Nanobody variants against a cAMP-binding protein of Bacteroides reticulotermitis

Target sequence: MDTFNRFMRREEYDVLCAFIKEHGILKEYKKEAYFIAMGAHACKLGIVLKGCFRYYTYDAEGRNSTITYGFVGDVVSSYSCMMMNCPSVVCIDALDDSEVIEITYSQLMELYQEYPQLRAVIAEVLLLQRWKENIEIKSGSLHGRYQSLKERCPRIEQLISQKEIASFLGITPEYFSNLRKKLTLEEAKDIS

Starting nanobody, numbered sequentially along the chain: EVQLVESGGGVVQPGGSLRLSCAASGSLDNVVIAAWYRQAPGKQRELVALITQGGVTHSADSVKGRFTISRVNAKDTVYLQMNSLRPEDTALYYCYMVEQEENSATHYWGQGTLVTVSS

Modelled complex:
């Protein structure tokens, strides 16, 4: 749920990322391996160096429902559940062979003990990001949400399936295909 | 070479009960997710219920209150208790488990056990 998106960045995000890079340990994840499974207690976070991760839950029909992604440069974490000491409400799995530089919860708490304002600002940044995402879903267009996703990952359609992207957007794969055709035609007109 | 073996399927009248079980043919160490899926003819496979290593369960809305998933971690056995069965529950039921090693996962699927609910 709480994804550290580098495109919502503040100086405090860079401080956290630098700490992770300096003190973290490189871990590899094969495609379909779990960073965390739903119901487990999170005790780590990391920066994605290669590949990508999916945050998902299950919809009312029992299908995987993609909540968001962690792309290269993002922090991957079930952060709020970890900080609140409750079981993760999502699964986070690798959609491709991935590499993460990871720190433990204990290391994060050591950082926050030395820099208590960093913890507070990170929480505020995540809250603001949450509001912006909610507003986009409630008040934005589907086209705008798709463009925002492409800005986060320009190669998104080369890395993950159209079915997964459609799941993230909350639409059918057929509707997504039609959306892509419409946008391609509009781009061709603009080039003329 | 580990295989998942389902049992407990069969024919039952509406309102009846069945208990499905699934056992691994060998020992699995770190099963992070275990689940039951089902597939009716002409439909896509759908999640029925899952249980995590931590004991958290999730069920599809269509079966909530009627089906209960459980597991015995020491024996790598997963159960699905199905109560108040309806004709629309007729499907092939598959056991599914994910074993996570340090940096990789192995996904296991059973062959399926048929559940038929008819009068």
């Amino acid at each position: 749920m709480d994804t550290f998106n580098r495109f919502m960045r503040r100086e405090e995000y860079d401080v956290l990322c630098a700490f992770i890079k300096e003190h973290g340990i490189l871990k590899e994840y094969k495609k379909e391996a779990y960073f965390i499974a739903m119901g487990a207690h999170a005790c780590k976070l990391g920066i994605v160096l290669k590949g990508c991760f999916r945050y998902y839950t299950y919809d009312a029909e029992g299908r995987n429902s993609t909540i968001t992604y962690g792309f290269v440069g993002d922090v991957v974490s079930s952060y709020s559940c970890m900080m609140m000491n409750c079981p993760s409400v999502v699964c986070i799995d690798a959609l491709d062979d991935s590499e993460v530089i990871e720190i433990t919860y204990s290391q994060l708490m050591e950082l926050y003990q030395e820099y208590p304002q960093l913890r507070a600002v990170i929480a505020e940044v995540l809250l603001l990001q949450r509001w912006k995402e909610n507003i986009e879903i409630k008040s934005g267009s589907l086209h705008g949400r798709y463009q925002s996703l492409k800005e986060r990952c320009p190669r998104i359609e080369q890395l993950i399936s159209q079915k997964e992207i459609a799941s993230f957007l909350g639409i059918t794969p057929e509707y997504f295909s039609n959306l892509r055709k419409k946008l391609t035609l509009e781009e061709a007109k603009d080039i003329s | 070479e580990v295989q998942l073996v389902e049992s407990g399927g069969g024919v039952v009248q509406p309102g009846g009960s069945l208990r499905l079980s699934c056992a691994a043919s060998g020992s699995l160490d770190n099963v992070v997710i275990a689940a039951w899926y089902r597939q009716a003819p002409g439909k896509q496979r759908e999640l029925v219920a899952l249980i995590t290593q931590g004991g958290v369960t999730h069920s599809a809305d269509s079966v909530k209150g009627r089906f209960t998933i459980s597991r015995v971690n020491a024996k790598d056995t997963v159960y699905l208790q199905m109560n108040s069965l309806r004709p629309e529950d007729t499907a092939l039921y598959y056991c599914y488990m994910v074993e996570q090693e340090e940096n990789s996962a192995t996904h296991y699927w059973g062959q399926g056990t048929l559940v038929t609910v008819s009068s």

All structures here are modeled, and every effect on binding is a prediction, not a measurement.

1. With G54A and N103M, the variant scores far below the starting design, which serves as the baseline. In that design, Gly54 of CDR2 grazes the target's Gly39, and Asn103 of CDR3 forms a backbone-to-backbone hydrogen bond with the target's Lys30. The variant has no reliable placement. Methionine keeps the backbone groups needed for that bond, so its bulk may be the difficulty, although the two replacements cannot be separated.

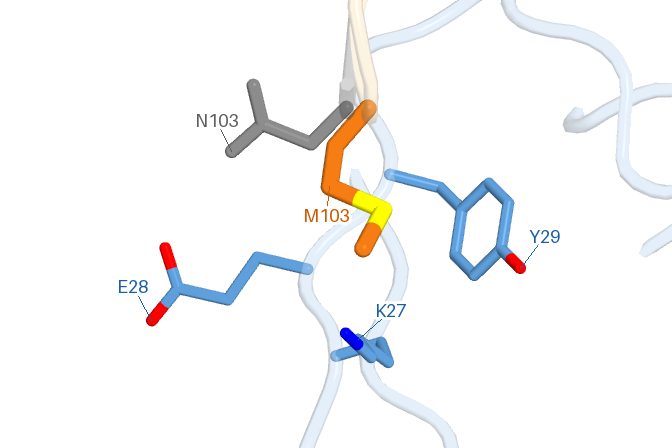
N103M beside the target's Lys27, Glu28 and Tyr29, with the old side chain gray, the new one orange and target residues blue. Only one of the repeated predictions is pictured each time, with dashes for its possible hydrogen bonds; the description keeps to bonds found in a majority of the models.

2. L50S and N103P send computed binding down. The binder docks differently: CDR2 position 50 leaves the target's Tyr58 for its Leu26, and Pro103 merely brushes the target's Val72, without the bond to Lys30. Serine offers an aromatic ring little nonpolar surface, while proline restricts the backbone and lacks an amide hydrogen. Either could unsettle the original arrangement.

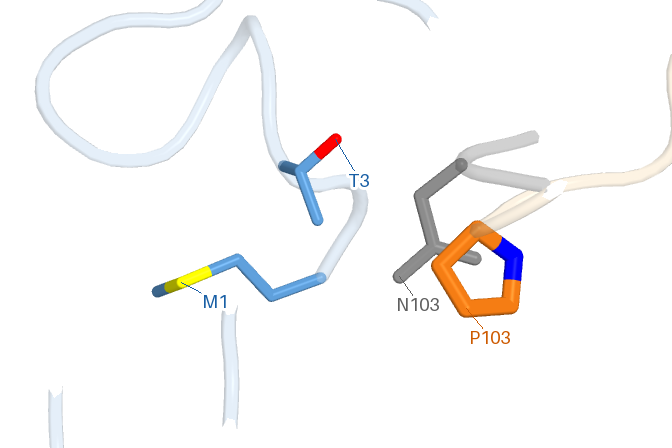
N103P with the target's Met1 and Thr3, the old binder superimposed on the new pose.

3. The CDR3 pair Q100I and H107K scores well below the baseline. Gln100 ordinarily hydrogen-bonds to the backbone of the target's Tyr34, and His107 both rests against the target's Glu32 and bonds to its backbone. No dependable pose emerges for the variant. Isoleucine has no polar side-chain group, and a flexible lysine may be a poor substitute for the histidine ring, even beside an acidic residue.

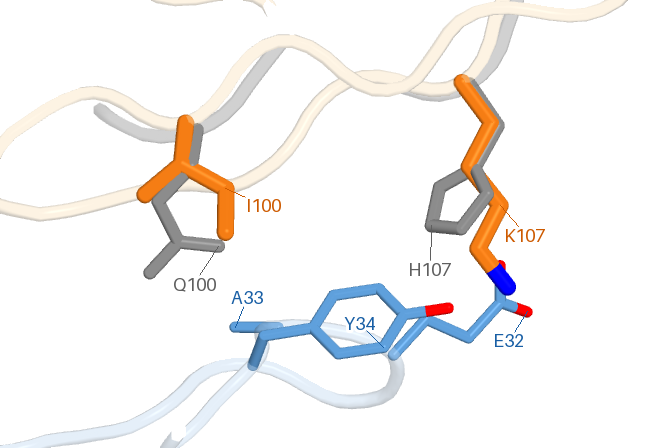
H107K and Q100I near the target's Glu32, Ala33 and Tyr34, with the variant overlaid on the baseline pose.

4. Computed binding drops sharply with T52I and A105R. In the baseline, Thr52 of CDR2 lies against the target's Met38, and Ala105 of CDR3 against the target's Ala33. Both replacements add volume at existing contacts, and the first also removes a hydroxyl. Crowding is a plausible cause, but the variant's position is too uncertain to show it.

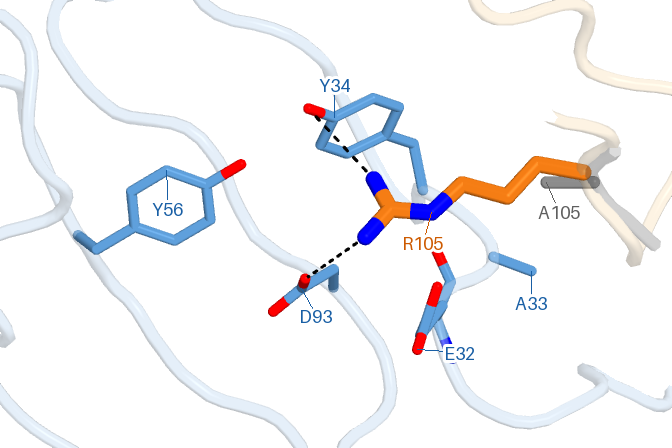
A105R with the target's Glu32, Ala33, Tyr34, Tyr56 and Asp93.

5. A variant carrying V98R and E102I, both in CDR3, scores far below the baseline. Val98 normally gives the target's Tyr34 a compact nonpolar partner, whereas Glu102 only skims the target's Lys27. The variant finds no convincing pose. A long, charged arginine may fit the valine's space poorly, and the loss of an acid near the lysine could contribute.

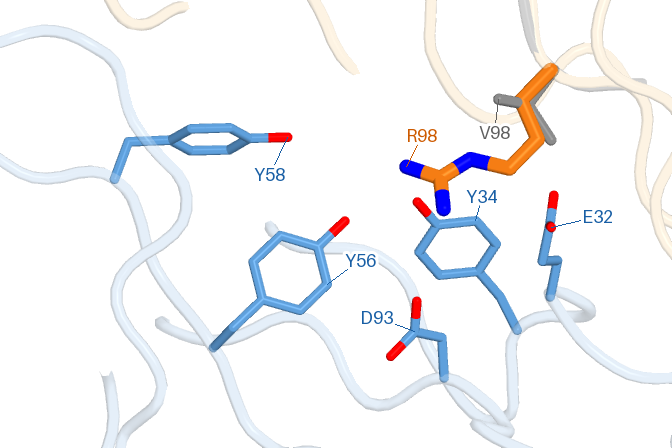
V98R among the target's Glu32, Tyr34, Tyr56, Tyr58 and Asp93, with the variant overlaid on the baseline pose.

6. L50F together with T52F takes computed binding a long way down. The original leucine and threonine meet the target's Tyr58 and Met38, respectively, and the variant cannot be placed with confidence. Rings might seem suitable for such partners, but two so close together in CDR2 probably demand more room than is available.

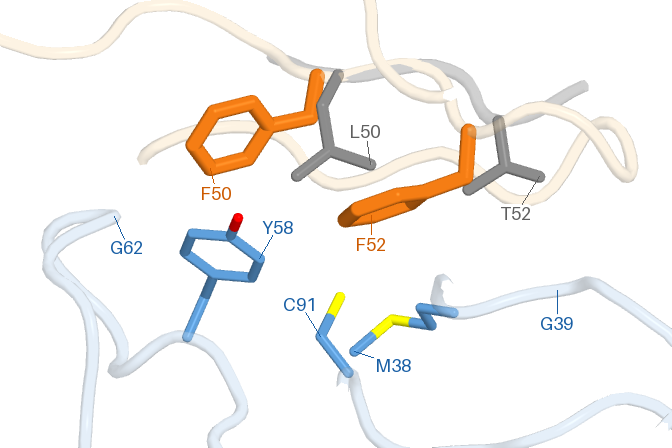
T52F and L50F near the target's Met38, Gly39, Tyr58, Gly62 and Cys91.

7. Paired with S104T, L50F scores below the baseline. Phe50 keeps the contact with the target's Tyr58 and adds one with Met38, while Thr104 in CDR3, like the serine before it, only grazes the target's Lys30 and Ala33. These contacts do not explain the decline. The milder outcome does suggest that Phe52 accounts for much of the loss in variant 6.

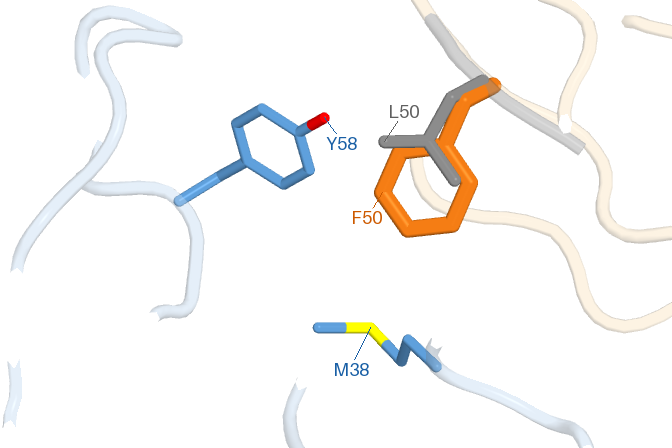
L50F beside the target's Met38 and Tyr58.

8. Computed binding goes down with I33E and S104A. In CDR1, Ile33 covers the target's Tyr34 and Ala37; glutamate gives up that packing and hydrogen-bonds to the target's Tyr58. Ala104 sits more closely against the target's Lys30 than serine does. The new contacts seem not to repay the cost of exchanging a nonpolar group for a charge that must shed water.

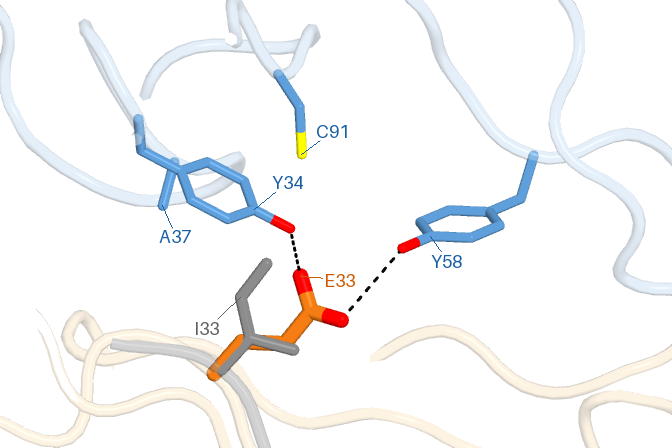
I33E with the target's Tyr34, Ala37, Tyr58 and Cys91.

9. The combination of H58K and N103G scores above the baseline and replaces it. In CDR2, the binder's Lys58 only brushes the target's Met38 and Tyr58, where histidine packs against the tyrosine. Gly103 preserves the backbone bond to the target's Lys30. Elsewhere, the binder's Val56 gains contact with Met38 and its Gln100 with the target's Ala33, while its Ile33 loses the target's Ala37. Glycine may let CDR3 settle more comfortably, though the gain belongs to the pair.

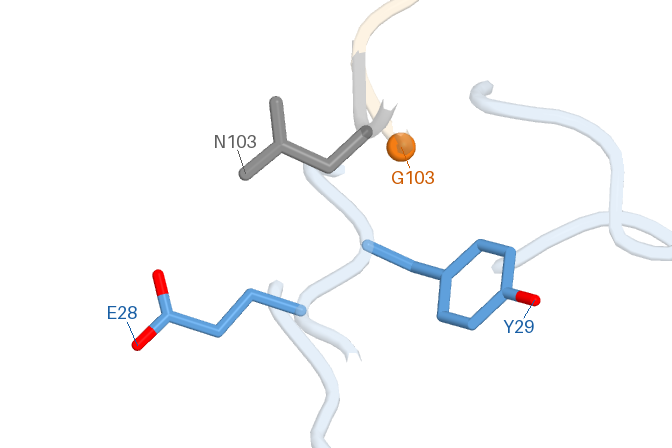
N103G beside the target's Glu28 and Tyr29.

10. With V32I and G54T, computed binding goes up, and both are carried into the baseline. Ile32 in CDR1 packs against the target's Tyr34 and Ala37, which the shorter valine hardly reaches. Thr54 turns a glancing contact into a hydrogen bond with the backbone of the target's Gly39. The binder's Ile33 also regains Ala37. These gains appear to outweigh the loss of the recent Val56 and Gln100 contacts and of a baseline hydrogen bond from the binder's Thr52 to the target's Met38 backbone.

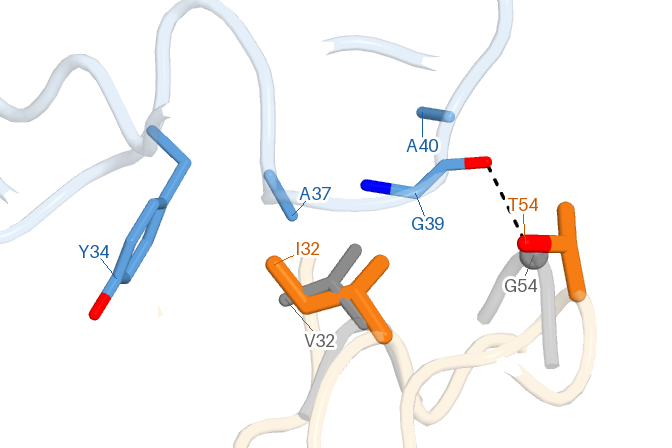
V32I and G54T with the target's Tyr34, Ala37, Gly39 and Ala40.

11. G103L and S104F score far below this baseline. The binder adopts another pose, in which Leu103 lies against the target's Trp131 and the backbone bond to Lys30 is gone. Phe104 has no consistent partner, where serine lightly touches the target's Lys30 and Ala33. Two adjacent bulky residues may prevent this part of CDR3 from approaching the target's backbone.

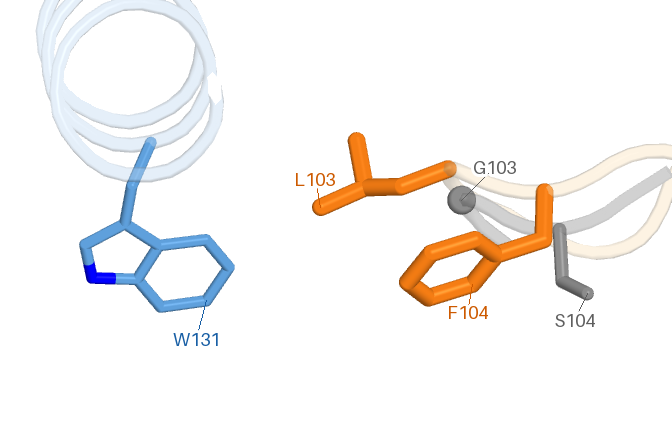
G103L and S104F with the target's Trp131, the old binder superimposed on the new pose.

12. Computed binding rises with T52S and E102D, and this variant becomes the baseline. Each replacement shortens or trims a side chain while keeping its functional group. Position 52 shifts from the target's Met38 to its Gly39, and the binder's Gln100 recovers contact with the target's Ala33. Glu102 forms a salt bridge with the target's Lys27 in the preceding baseline, but Asp102 only skims the target's Glu28. The bridge is evidently dispensable in the model, and a closer fit around the smaller serine may explain the gain.

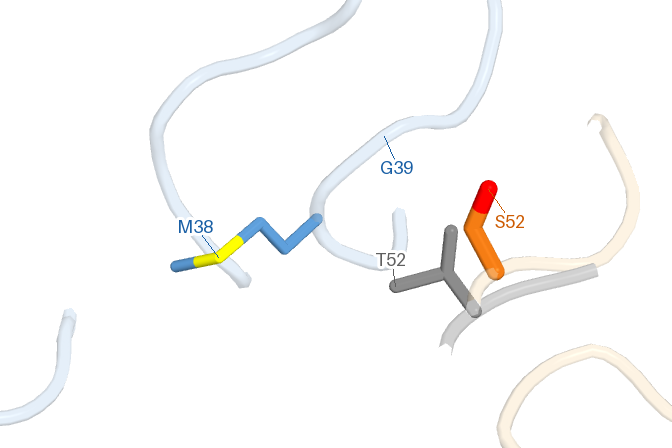
T52S beside the target's Met38 and Gly39.

13. The variant with S52Y and S104N scores well below the baseline. Ser52 fits against the target's Gly39 and Ser104 lightly touches its Lys30 and Ala33, but the variant has no trustworthy pose. Tyrosine retains a hydroxyl on a much larger frame. Taken with isoleucine and phenylalanine, it points to a size limit at position 52, although each comes with a second replacement.

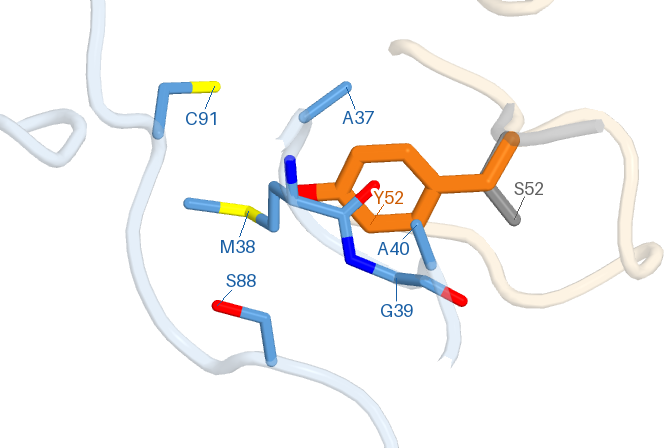
S52Y near the target's Ala37, Met38, Gly39 and Ala40, with the variant overlaid on the baseline pose.

14. I32N and G103E drive computed binding steeply down. Asparagine withdraws the nonpolar surface that Ile32 presents to the target's Tyr34 and Ala37. Glutamate adds bulk and charge where Gly103 bonds to the backbone of the target's Lys30. Either could be responsible, and the modeled placement is too unsure to distinguish them.

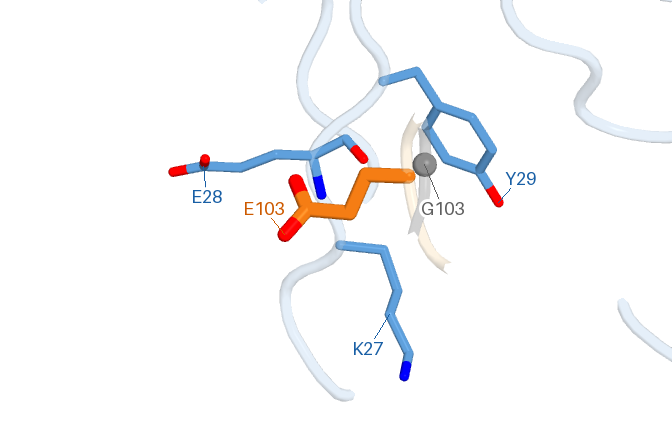
G103E near the target's Lys27, Glu28 and Tyr29, with the variant overlaid on the baseline pose.

15. K58W with G103I scores far below the baseline. In this baseline, the binder's Lys58 packs against the target's Met38 and Tyr58. The variant docks differently: Trp58 retains Met38 and hydrogen-bonds to its backbone but loses the tyrosine, while Ile103 has no lasting contact in place of the bond to the target's Lys30. The tryptophan's new bond apparently cannot offset the displaced CDR3.

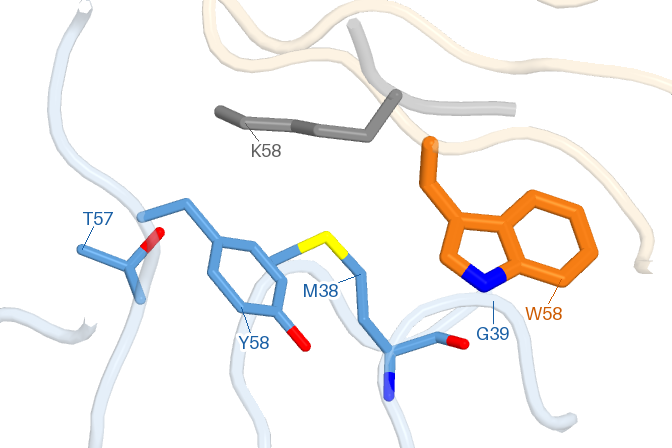
K58W with the target's Met38, Gly39, Thr57 and Tyr58.

The best design overall is variant 12, which carries V32I, T52S, G54T, H58K, E102D and N103G. It scores far above the starting nanobody and has a confidently predicted interface.

Final sequence: EVQLVESGGGVVQPGGSLRLSCAASGSLDNVIIAAWYRQAPGKQRELVALISQTGVTKSADSVKGRFTISRVNAKDTVYLQMNSLRPEDTALYYCYMVEQEDGSATHYWGQGTLVTVSS

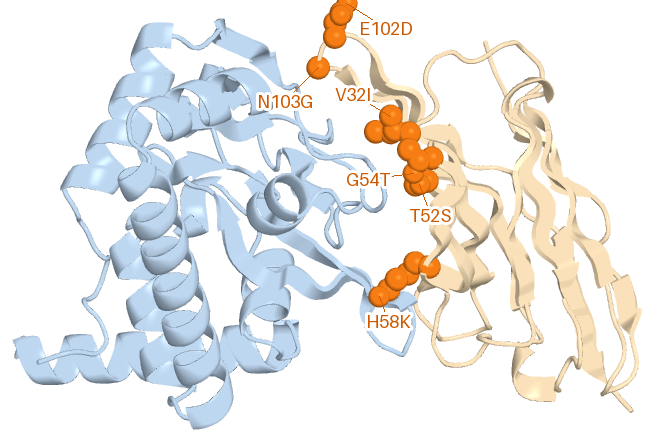
The final complex, with the target pale blue, the binder pale orange and side chains that differ from the start shown as orange spheres.

The predictions favor a binder that combines compact nonpolar packing with hydrogen bonds to the target's backbone. The binder's Ile32, Ile33 and Val98 supply aliphatic partners for the target's Tyr34, with both isoleucines also covering Ala37. The target's Tyr58 is met by Leu47, Leu50 and Lys58, the last also reaching Met38. Around the target's Gly39, the preferred combination is a small Ser52, a hydrogen-bonding Thr54 and a nonpolar Val56.

In CDR3, the favored design uses polar Gln100 and His107 to bond to the backbone of the target's Tyr34 and Glu32, and keeps a small Ala105 against its Ala33. Gly103 holds the backbone of the target's Lys30; every variant with a residue other than glycine or the original asparagine here scores lower. The framework's Leu47 and Asp61 add backbone bonds to the target's Gly62 and Ala60, though neither position is tested.

The predictions discourage bulk at binder positions 52, 103 and 105, polar or charged residues at 32, 33 and 98, and exchanging Leu50 for serine or phenylalanine. Because every replacement is tried with a partner, these preferences are inferences, strongest at 52 and 103, where several variants agree.